A surface that mixes nonpolar side chains, charges of both signs and glycines poses a threefold problem: a binder has to cover the greasy parts, accommodate the charges and replace any hydrogen bonds to water that it displaces. The site here, formed from helices and loops of a BTB domain-containing protein from Cellia, is such a surface, and the binder is an antibody Fv. All structures and binding effects described are computed, and none has been measured.

Target sequence: MCKGFHSLQRDGQMVDVTIAAGGKIFKAHKLVLSVCSPYFQKIFLEHPSQHPILFMTDVNSHHMAGLLDFMYSGQVNVKYEDLPNFLKVAEALQVKGLHGEVGSLPVRTRRR

Starting binder: VH: EVQLQQSGAELVKPGASVKLSCTSSGFTISRFFIQWVKQRPEEGLEWIGRILSGIDYTKYDPKFQGKATITVDTSSNTAYLQLNSLTSEDTALYYCTRGTRKGRIEFAYWGQGTLVTVSA VL: DIQMTQSPASLSASVGETVTITCRASGNIDSYLSWFQQKQGKSPQLLVYSASNLADGVPSRFSGSGSGTQYSLKINSLQPEDFGTYYCQHYTLFPFTFGGGTKLEIK

Modelled complex:
């Protein structure tokens, strides 16, 4: 993953999708989500839109933020006690690589 | 040194159940994923599932849902694989495996395997 | 489910030769791939993770490469201890699946 994509996402620059989760609004790039998640890729390919708004009613804002951090940077910190719930959300959203690179303590992976 | 010691070979009849054990030495099992892998001579390796020790979190390959149950007893530092309704297809070597603490690399340490033979 | 197709199924080679084993995934696995060696009568041992990273203690004559759906394990200058069966495995998404294996035999 190009290091600059995370900065663009944080600054809301060149974003083309909006995600509403847990009462918070996240802006992101369809291309990044599609590469990192077949779940998002299928949505964007089957129902193309210039700027879709996705309502994630079963995903809290902390989990969505963590998944975005992982997709953009390859790293995320998750409390051990929350790890099972975080991993269930990551599975439902088909986030690549996350389940195979977790250990027993805060989720961390290689940067890419 | 990390070691995973598995229980001895099992000879069982079709329809029965068996419970295999995997005991960790040199460290506590808590806060690690313990995973189970099946090996048949002509079929290679199959991932069964995993458990996160110390928290009630398991995940299975759909092919083993209902067939396999993975549990852990943190006080004895032991993970278990229970296989139900045994058939000849369940005759295999069964391995437990664990990742590293640093680097978060899964499947780094393997037990010696337990042979389960299902025979009428 | 992502399926791993490994080739060849078996391979004969002499000590000192260089061999390459390949693994093809049915979907993009983004280098979330490991290679394992299993010697006769022994447990599998991790050789490579993340497609190209050698596990601790693995000799440098082993190397992994590839991206997307196609990956390779190369063994330079084969040694007697290298004969056995090699497996690839992806860990991109659940379930984790293994290739069918490549049996490396002495010629």
């Amino acid at each position: 993953m190009c290091k600059g994509f995370h900065s663009l996402q944080r600054d809301g620059q060149m974003v083309d999708v909006t995600i509403a989760a847990g009462g918070k609004i996240f802006k992101a790039h369809k291309l990044v989500l599609s590469v990192c998640s077949p779940y998002f890729q299928k949505i964007f390919l089957e129902h193309p839109s210039q700027h879709p708004i996705l309502f994630m009613t079963d995903v809290n804002s902390h989990h969505m933020a963590g998944l975005l951090d992982f997709m953009y940077s390859g790293q995320v910190n998750v409390k051990y006690e929350d790890l099972p719930n975080f991993l269930k959300v990551a599975e439902a959203l088909q986030v690549k690589g996350l389940h195979g690179e977790v250990g027993s303590l805060p989720v961390r992976t290689r940067r890419r | 040194e990390v070691q995973l010691q598995q229980s001895g070979a099992e000879l069982v009849k079709p329809g029965a159940s068996v419970k295999l054990s995997c005991t960790s030495s040199g460290f506590t099992i808590s806060r690690f994923f313990i995973q189970w892998v099946k090996q048949r001579p002509e079929e290679g390796l199959e991932w069964i599932g995993r458990i996160l020790s110390g928290i009630d979190y398991t995940k299975y390959d759909p092919k083993f849902q209902g067939k396999a149950t993975i549990t852990v007893d943190t006080s004895s530092n032991t993970a278990y694989l229970q296989l139900n309704s045994l058939t000849s297809e369940d005759t295999a070597l069964y391995y437990c495996t664990r990742g590293t603490r640093k680097g978060r690399i899964e499947f780094a340490y393997w037990g010696q395997g337990t042979l389960v033979t299902v025979s009428a | 489910d992502i399926q791993m197709t490994q080739s060849p199924a078996s391979l004969s080679a002499s000590v000192g030769e260089t061999v390459t084993i390949t693994c093809r995934a049915s979907g993009n696995i983004d280098s979330y791939l490991s290679w394992f060696q299993q010697k006769q009568g022994k447990s599998p041992q991790l050789l490579v993770y993340s497609a190209s990273n050698l596990a601790d203690g693995v000799p440098s004559r082993f190397s992994g490469s590839g991206s997307g759906t196609q990956y390779s394990l190369k063994i330079n200058s084969l040694q007697p201890e290298d004969f056995g069966t090699y497996y690839c495995q992806h860990y991109t998404l659940f379930p984790f699946t293994f290739g069918g294996g490549t049996k490396l035999e002495i010629k």

Numbering runs sequentially along each chain and follows no antibody scheme. At the start, heavy-chain CDR-H2 lies along the target's Tyr80, Pro84, Leu87 and Glu91, while the light chain covers much of the target stretch from Gln94 to Glu101. Each trial modifies the best design so far, called the parent.

## Trial 1: Heavy-chain 32 and 57

Heavy-chain Phe32 to Met is paired with heavy-chain Tyr57 to Lys. The phenylalanine has no steady target contact, while the tyrosine rests against target Pro84 and Leu87. Against the parent, the pair is predicted to leave a poorer binder and is dropped. Met32 also stays clear of the target, and Lys57 keeps the proline but loses the leucine. A flexible, charged chain probably covers this nonpolar patch less well than a ring, though the swaps are not tested separately.

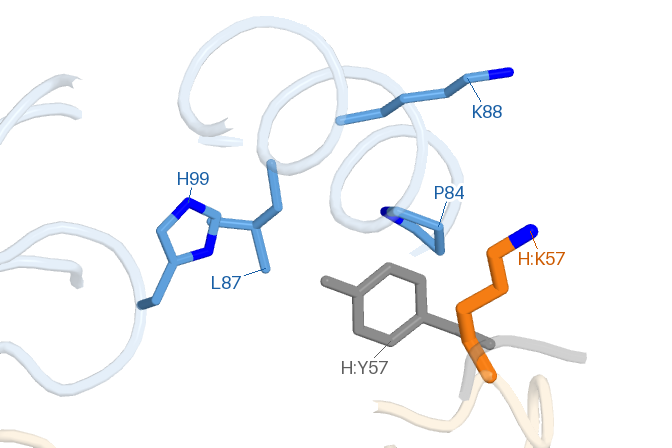
Heavy-chain Tyr57 to Lys near target Pro84, Leu87 and Lys88, with the old side chain gray, the new one orange and target residues blue. Dashes in these pictures mark polar contacts in a single prediction; the discussion ignores those that don't recur across predictions.

## Trial 2: Light-chain 32

The swap is light-chain Tyr32 to Ser, at a ring that lies across target Lys96, Gly97 and Glu101. Carrying it, the binder forms a predicted interaction far weaker than the parent's. Serine makes no lasting contact, the binder shifts, and light-chain Phe94 leaves target His99. Glycine leaves room for a flat ring to approach the backbone, and serine is presumably too short to fill that space.

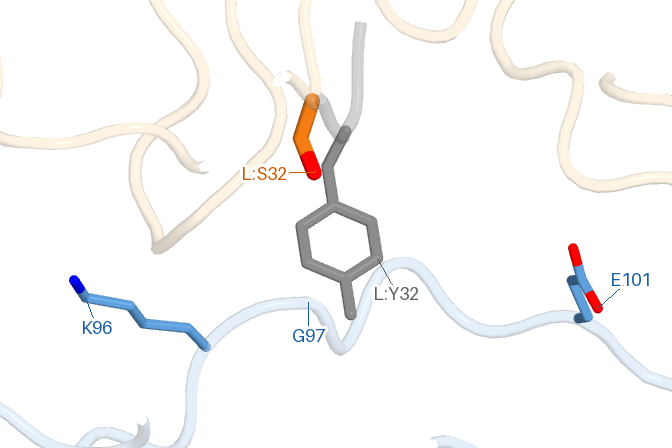
Light-chain Tyr32 to Ser beside target Lys96, Gly97 and Glu101.

## Trial 3: Heavy-chain 104 and light-chain 32

Heavy-chain Arg104 to Trp accompanies light-chain Tyr32 to Asn. The arginine only grazes target Glu101 and Gly103 through Pro106, and the tyrosine covers target Lys96, Gly97 and Glu101. With both swaps in place, predicted binding is far weaker than for the parent. No reliable placement emerges. Losing the ring could suffice, as trial 2 suggests, so the tryptophan cannot be judged.

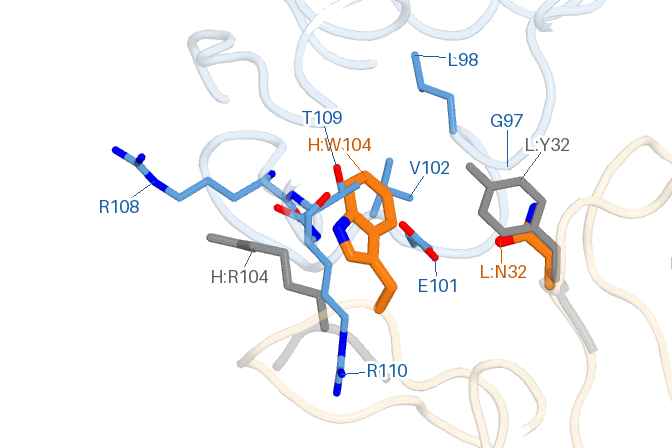
Heavy-chain Arg104 to Trp and light-chain Tyr32 to Asn, overlaid on the parent's pose near target Gly97, Glu101 and Val102.

## Trial 4: Heavy-chain 52, 104 and 106, light-chain 92

This trial combines heavy-chain Leu52 to Phe, Arg104 to Leu and Glu106 to Leu with light-chain Thr92 to Asp. Leu52 touches target Tyr80, and the other heavy-chain residues skim the target around Gly103. Thr92 meets target Lys96 and shares a backbone hydrogen bond with target Gly97. The variant is modelled as a severely compromised binder. Phe52 adds target Pro84 and Asp92 forms a salt bridge with target Lys96, but the binder shifts, and heavy-chain Ile55 and Tyr57 lose target Tyr80 and Leu87, respectively. Local gains apparently fail to repay disruption elsewhere.

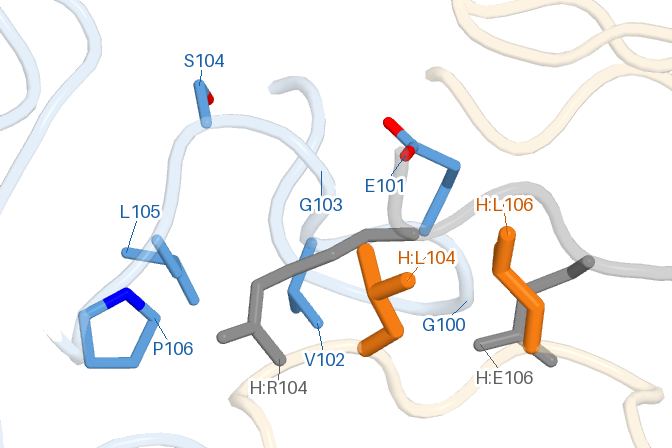
Heavy-chain Arg104 to Leu and Glu106 to Leu along target Gly100 through Pro106.

## Trial 5: Heavy-chain 104 and light-chain 30

Heavy-chain Arg104 to Tyr comes with light-chain Asp30 to Lys. The arginine is still at the margin of the interface, and the aspartate forms a salt bridge with target Lys96. The pair is predicted to leave a far poorer binder than the parent, with no dependable pose. Setting one lysine against another is a plausible cause, although the tyrosine may contribute.

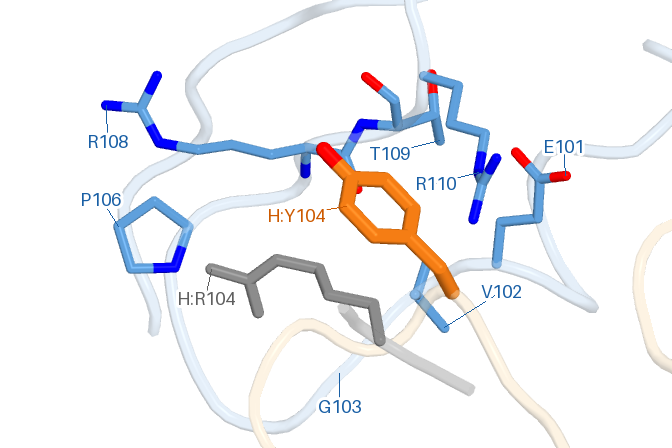
Heavy-chain Arg104 to Tyr, overlaid on the parent's pose near target Glu101, Gly103 and Pro106.

## Trial 6: Light-chain 93

The swap is light-chain Leu93 to Ile, where the leucine nestles among target Pro38, Gln94 and Lys96. Carrying it, the binder forms a far weaker computed interaction than the parent and cannot be placed with confidence. Because the two residues are isomers, shape is the likely issue: isoleucine branches closer to the backbone and may not fit the same niche.

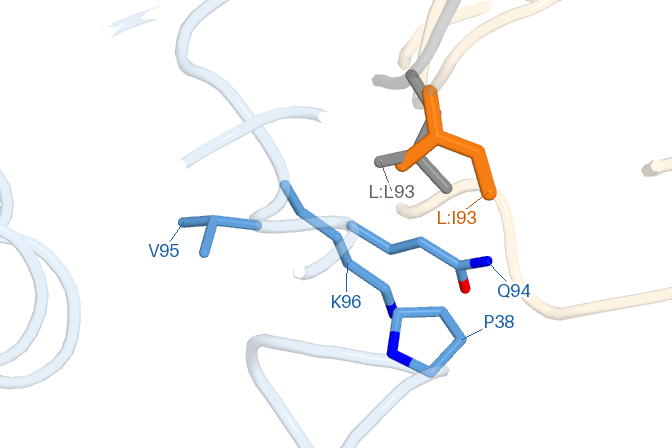
Light-chain Leu93 to Ile among target Pro38, Gln94, Val95 and Lys96.

## Trial 7: Heavy-chain 106 and light-chain 32

Heavy-chain Glu106 to Leu is joined by light-chain Tyr32 to Phe. The glutamate brushes target Gly100, Val102 and Gly103, while the tyrosine spans target Lys96, Gly97 and Glu101. With these in place, predicted binding is stronger than for the parent, and both are carried forward.

Leu106 settles against target Gly100, and Phe32 keeps target Lys96 and Gly97. The pose shifts, bringing heavy-chain Arg31 and Leu52 to target Leu105 and heavy-chain Arg101 to target Ser104. Heavy-chain Arg104 now forms a salt bridge with target Glu101. Leucine may be easier than a carboxylate to bury beside this glycine-rich stretch, but neither swap is isolated, and the same leucine did not rescue trial 4.

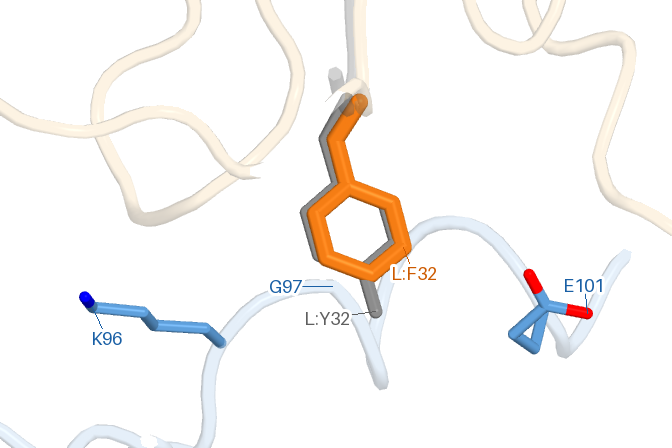
Light-chain Tyr32 to Phe beside target Lys96, Gly97 and Glu101.

## Trial 8: Heavy-chain 31, 101 and 104, light-chain 92

Heavy-chain Arg31 to Lys, Arg101 to Glu and Arg104 to Met are combined with light-chain Thr92 to Ser. In that order, the old residues hydrogen-bond through their backbones to target Leu105, Ser104, Gly100 and Gly97, and Arg104 also pairs with target Glu101. The variant is modelled as a badly compromised binder, without a credible pose. Methionine cannot keep the salt bridge, and the new glutamate may repel the same target acid, but the blame cannot be divided.

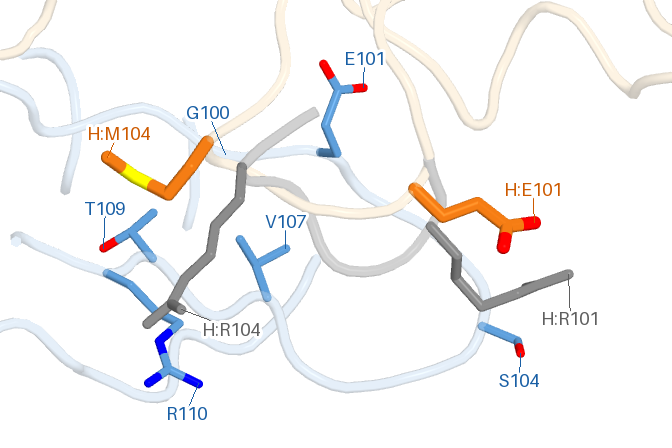
Heavy-chain Arg104 to Met and Arg101 to Glu near target Gly100, Glu101 and Ser104.

## Trial 9: Heavy-chain 30 and 31

Heavy-chain Ser30 to Gly accompanies heavy-chain Arg31 to Pro. The serine grazes target Leu105, with which the arginine shares a backbone hydrogen bond. Against the parent, the pair is predicted to leave a poorer binder. Gly30 makes no steady contact, Pro31 meets target Tyr80 instead, and heavy-chain Phe32 and Leu52 lose target Ser104 and Leu105. Proline lacks an amide hydrogen and restricts the backbone, which may loosen the hold on this target loop.

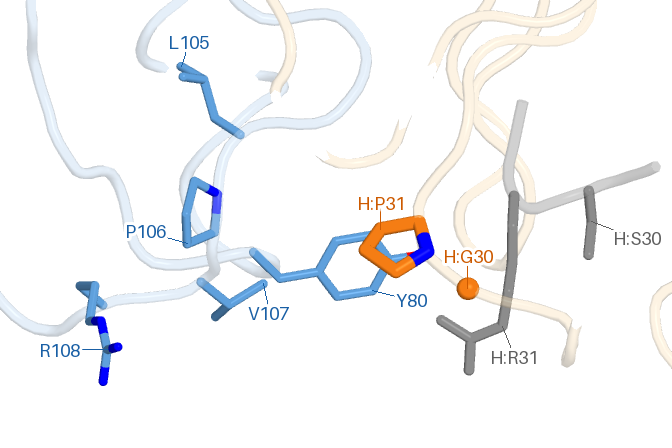
Heavy-chain Arg31 to Pro and Ser30 to Gly near target Tyr80, Leu105 and Pro106.

## Trial 10: Heavy-chain 30, 102 and 104, light-chain 30

The swaps are heavy-chain Ser30 to Trp, Lys102 to Tyr and Arg104 to Gln, with light-chain Asp30 to Tyr. The first two old residues have only glancing contacts, whereas Arg104 and Asp30 pair with target Glu101 and Lys96. Carrying all four, the binder forms a far weaker predicted interaction than the parent, and its position is uncertain. Removing both charge partners is a likely cost, and the added rings may also crowd the interface.

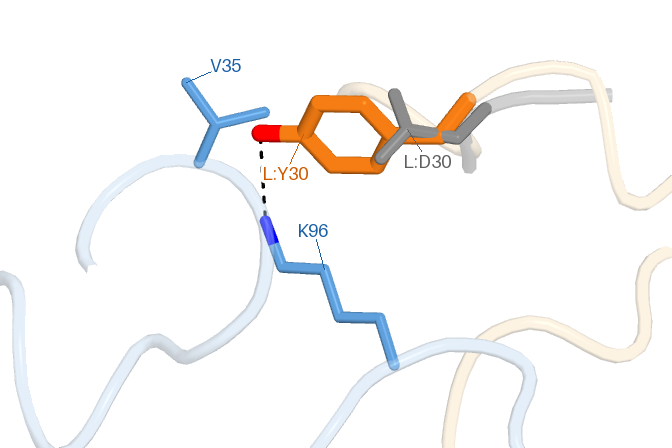
Light-chain Asp30 to Tyr near target Val35 and Lys96.

## Trial 11: Heavy-chain 31, 103 and 105, light-chain 32

Heavy-chain Arg31 to Glu, Gly103 to Lys and Ile105 to Val come with light-chain Phe32 to Tyr. Arg31 bonds to the backbone of target Leu105, the glycine skims the target around Glu101, and Ile105 has no steady contact. The phenylalanine covers target Lys96 and Gly97. With these swaps in place, computed binding is stronger than for the parent, and all four are kept.

Glu31 retains the backbone bond despite its reversed charge and also leans against target Leu105. Lys103 reaches target Glu101, the restored tyrosine hydrogen-bonds to that same acid, and Val105 stays out of contact. Better partnering of the target glutamate may explain the gain, though no single swap can claim it.

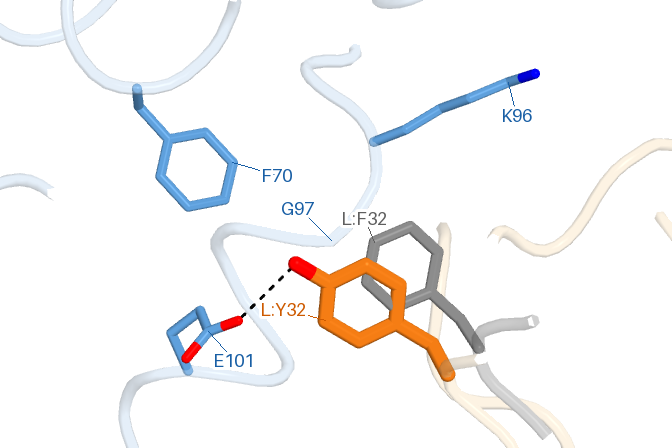
Light-chain Phe32 to Tyr near target Lys96, Gly97 and Glu101.

## Trial 12: Heavy-chain 33 and light-chain 93

Heavy-chain Phe33 to Tyr is paired with light-chain Leu93 to Tyr. The phenylalanine lies against target Val102 and Gly103, bonding to the latter's backbone, and the leucine sits among target Pro38, Gln94 and Lys96. The variant is modelled as a greatly compromised binder with no trustworthy pose. A niche that rejects isoleucine may also reject tyrosine, and the new heavy-chain hydroxyl could be buried without a partner.

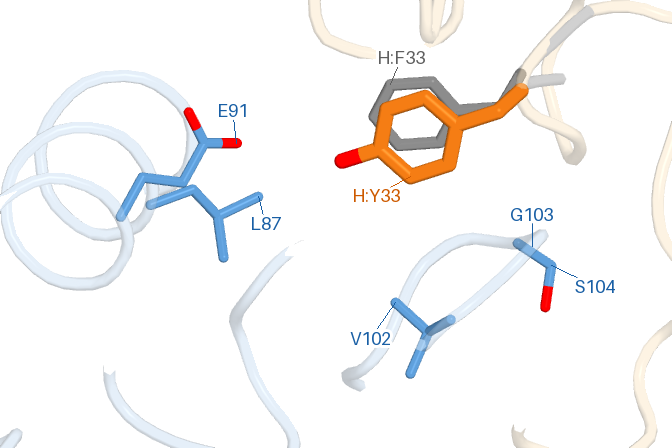
Heavy-chain Phe33 to Tyr near target Leu87, Val102 and Gly103.

## Trial 13: Heavy-chain 104

The swap is heavy-chain Arg104 to Gly. The arginine holds target Glu101 in a salt bridge and shares a backbone hydrogen bond with target Gly100. Against the parent, the swap is predicted to leave a poorer binder. Glycine only brushes the target, and heavy-chain Glu31 and Phe32 release target Leu105 and Ser104. The arginine therefore seems both to pair a charge and to steady neighboring contacts.

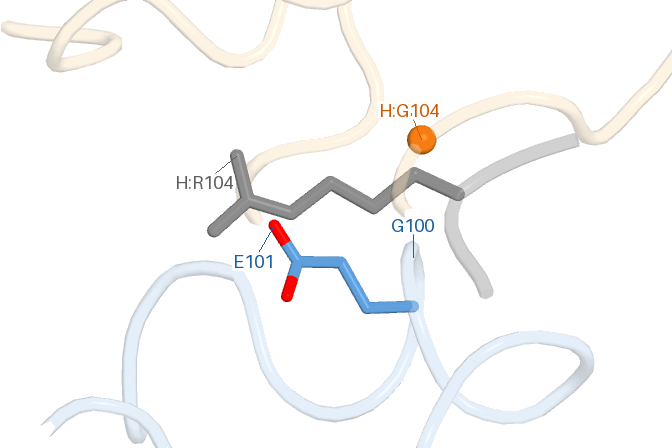
Heavy-chain Arg104 to Gly beside target Gly100 and Glu101.

## Trial 14: Heavy-chain 52

The swap is heavy-chain Leu52 to Gly, at a side chain that rests against target Leu105. Carrying it, the binder forms a stronger predicted interaction than the parent, and the glycine is retained. Gly52 itself hardly reaches the target, but heavy-chain Phe33 and Ile55 now close around target Leu105, and heavy-chain Arg104 bonds to the backbone of target Glu101. Some contacts go, including that of Phe33 with target Val102. Removing the side chain appears to make room for the target's leucine between its nonpolar neighbors.

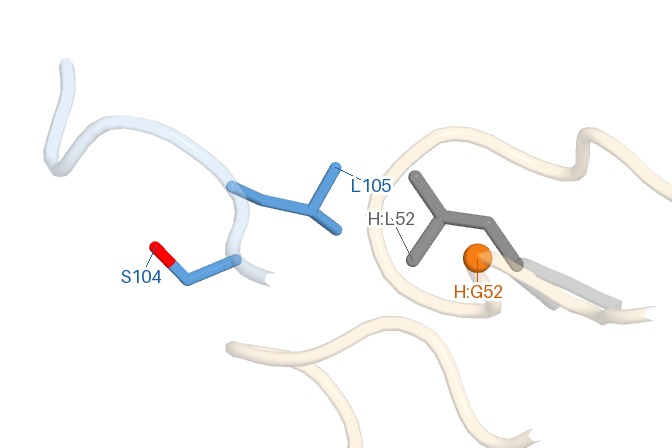
Heavy-chain Leu52 to Gly near target Ser104 and Leu105.

## Trial 15: Heavy-chain 33 and 57, light-chain 91 and 94

Heavy-chain Phe33 to Leu and Tyr57 to Ser are combined with light-chain Tyr91 to Arg and Phe94 to Met. The heavy-chain rings cover target Gly103, Leu105, Leu87 and Lys88, with Tyr57 also hydrogen-bonded to target Glu91. The light-chain rings meet target Gly100, Glu91 and His99. With these swaps in place, predicted binding is far weaker than for the parent, and no pose is convincing. Stripping out so much aromatic surface probably ruins the fit, though the value of each ring remains unresolved.

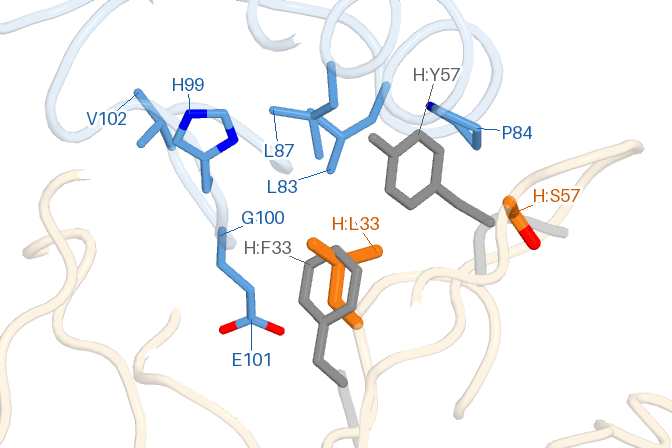
Heavy-chain Phe33 to Leu and Tyr57 to Ser near target Pro84, Leu87, His99 and Val102.

## Trial 16: Heavy-chain 50, 52, 104 and 106

The swaps, all heavy-chain, are Arg50 to Tyr, Gly52 to Lys, Arg104 to Ser and Leu106 to Phe. Arg50 bonds to the backbone of target His99, Gly52 borders target Leu105, Arg104 pairs with target Glu101, and Leu106 touches target Gly100 and Val102. The variant is modelled as a severely compromised binder. Tyr50 preserves its hydrogen bond, but Ser104 offers only a hydrogen bond in place of the salt bridge, Phe106 loses the valine, and Lys52 gains nothing. Heavy-chain Glu31 and Phe33 lose their backbone bonds to target Leu105 and Gly103, suggesting that the target loop no longer seats properly.

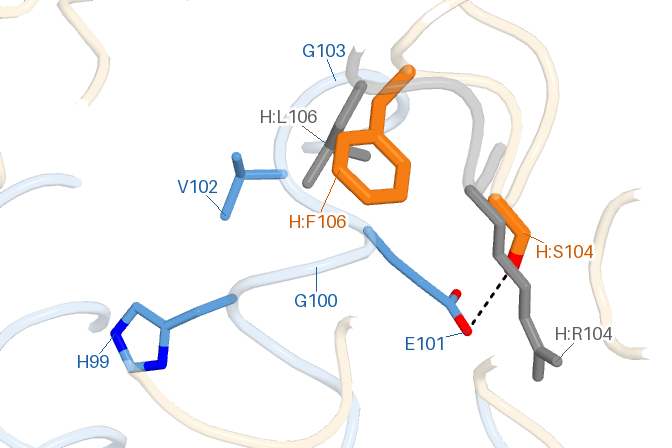
Heavy-chain Leu106 to Phe and Arg104 to Ser along target His99 through Gly103.

## Trial 17: Heavy-chain 100, 104 and 106, light-chain 92

Heavy-chain Thr100 to Phe, Arg104 to Gln and Leu106 to Tyr accompany light-chain Thr92 to Ile. Thr100 grazes target Gly103 and Ser104, Arg104 and Leu106 hold target Gly100 through Val102, and Thr92 meets target Lys96 and Gly97. The set is predicted to leave a far poorer binder than the parent. Ile92 keeps the threonine's contacts, but the new heavy-chain residues make fleeting ones at most. The pose shifts and the backbone bonds to target Gly103 and Leu105 disappear, which points toward the heavy-chain swaps as the cause.

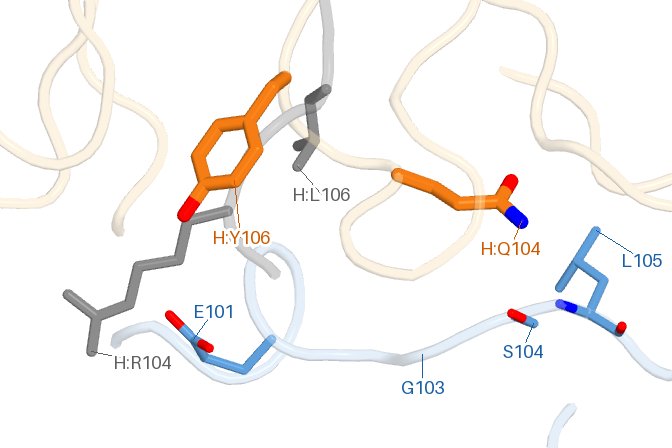
Heavy-chain Arg104 to Gln and Leu106 to Tyr, with the parent overlaid on the new pose, near target Glu101, Gly103 and Leu105.

## Trial 18: Heavy-chain 99

The swap is heavy-chain Gly99 to Gln, where the glycine lies just within reach of target Gly103. Carrying it, the binder forms a weaker computed interaction than the parent, so the glycine stays. Glutamine hydrogen-bonds to the backbone of target Val102 and Gly103. However, heavy-chain Phe33 and Arg104 lose their backbone bonds, and heavy-chain Leu106 loses target Val102. The new side chain seems to make its bonds at the expense of a better existing arrangement.

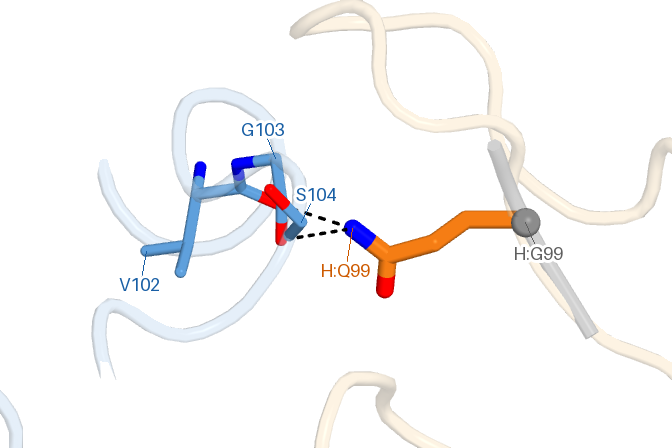
Heavy-chain Gly99 to Gln beside target Val102, Gly103 and Ser104.

## What the site asks of a binder

The best design is that of trial 14, predicted to bind far better than the start and with a confidently modelled interface. It carries heavy-chain Arg31 to Glu, Leu52 to Gly, Gly103 to Lys, Ile105 to Val and Glu106 to Leu, while its light chain is back to the original.

Final binder: VH: EVQLQQSGAELVKPGASVKLSCTSSGFTISEFFIQWVKQRPEEGLEWIGRIGSGIDYTKYDPKFQGKATITVDTSSNTAYLQLNSLTSEDTALYYCTRGTRKKRVLFAYWGQGTLVTVSA VL: DIQMTQSPASLSASVGETVTITCRASGNIDSYLSWFQQKQGKSPQLLVYSASNLADGVPSRFSGSGSGTQYSLKINSLQPEDFGTYYCQHYTLFPFTFGGGTKLEIK

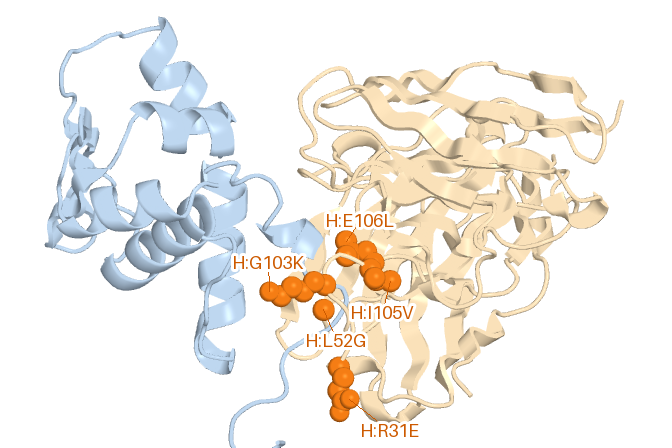
The final complex, with the target pale blue, the binder pale orange and side chains that differ from the start shown as orange spheres.

The predictions favor a binder that grips target Gly100 through Leu105 and leaves that stretch room. Heavy-chain 31, 33 and 104 supply backbone hydrogen bonds, Phe33 and Ile55 flank the target leucine, and glycines at heavy-chain 52 and 99 keep the space open. Leucine appears to suit heavy-chain 106, though it is never tested alone.

Around this core, the favored design matches charges: heavy-chain Arg104 with target Glu101, heavy-chain Lys59 with target Glu91, and light-chain Asp30 with target Lys96. It keeps an aromatic ring at light-chain 32 and leucine specifically at light-chain 93. With support only from combined swaps, it also keeps the rings of heavy-chain Tyr57 and light-chain Tyr91 and Phe94. The predictions argue against shrinking these rings, removing charge partners, or adding bulk beside the target loop, even when the new side chain makes hydrogen bonds of its own.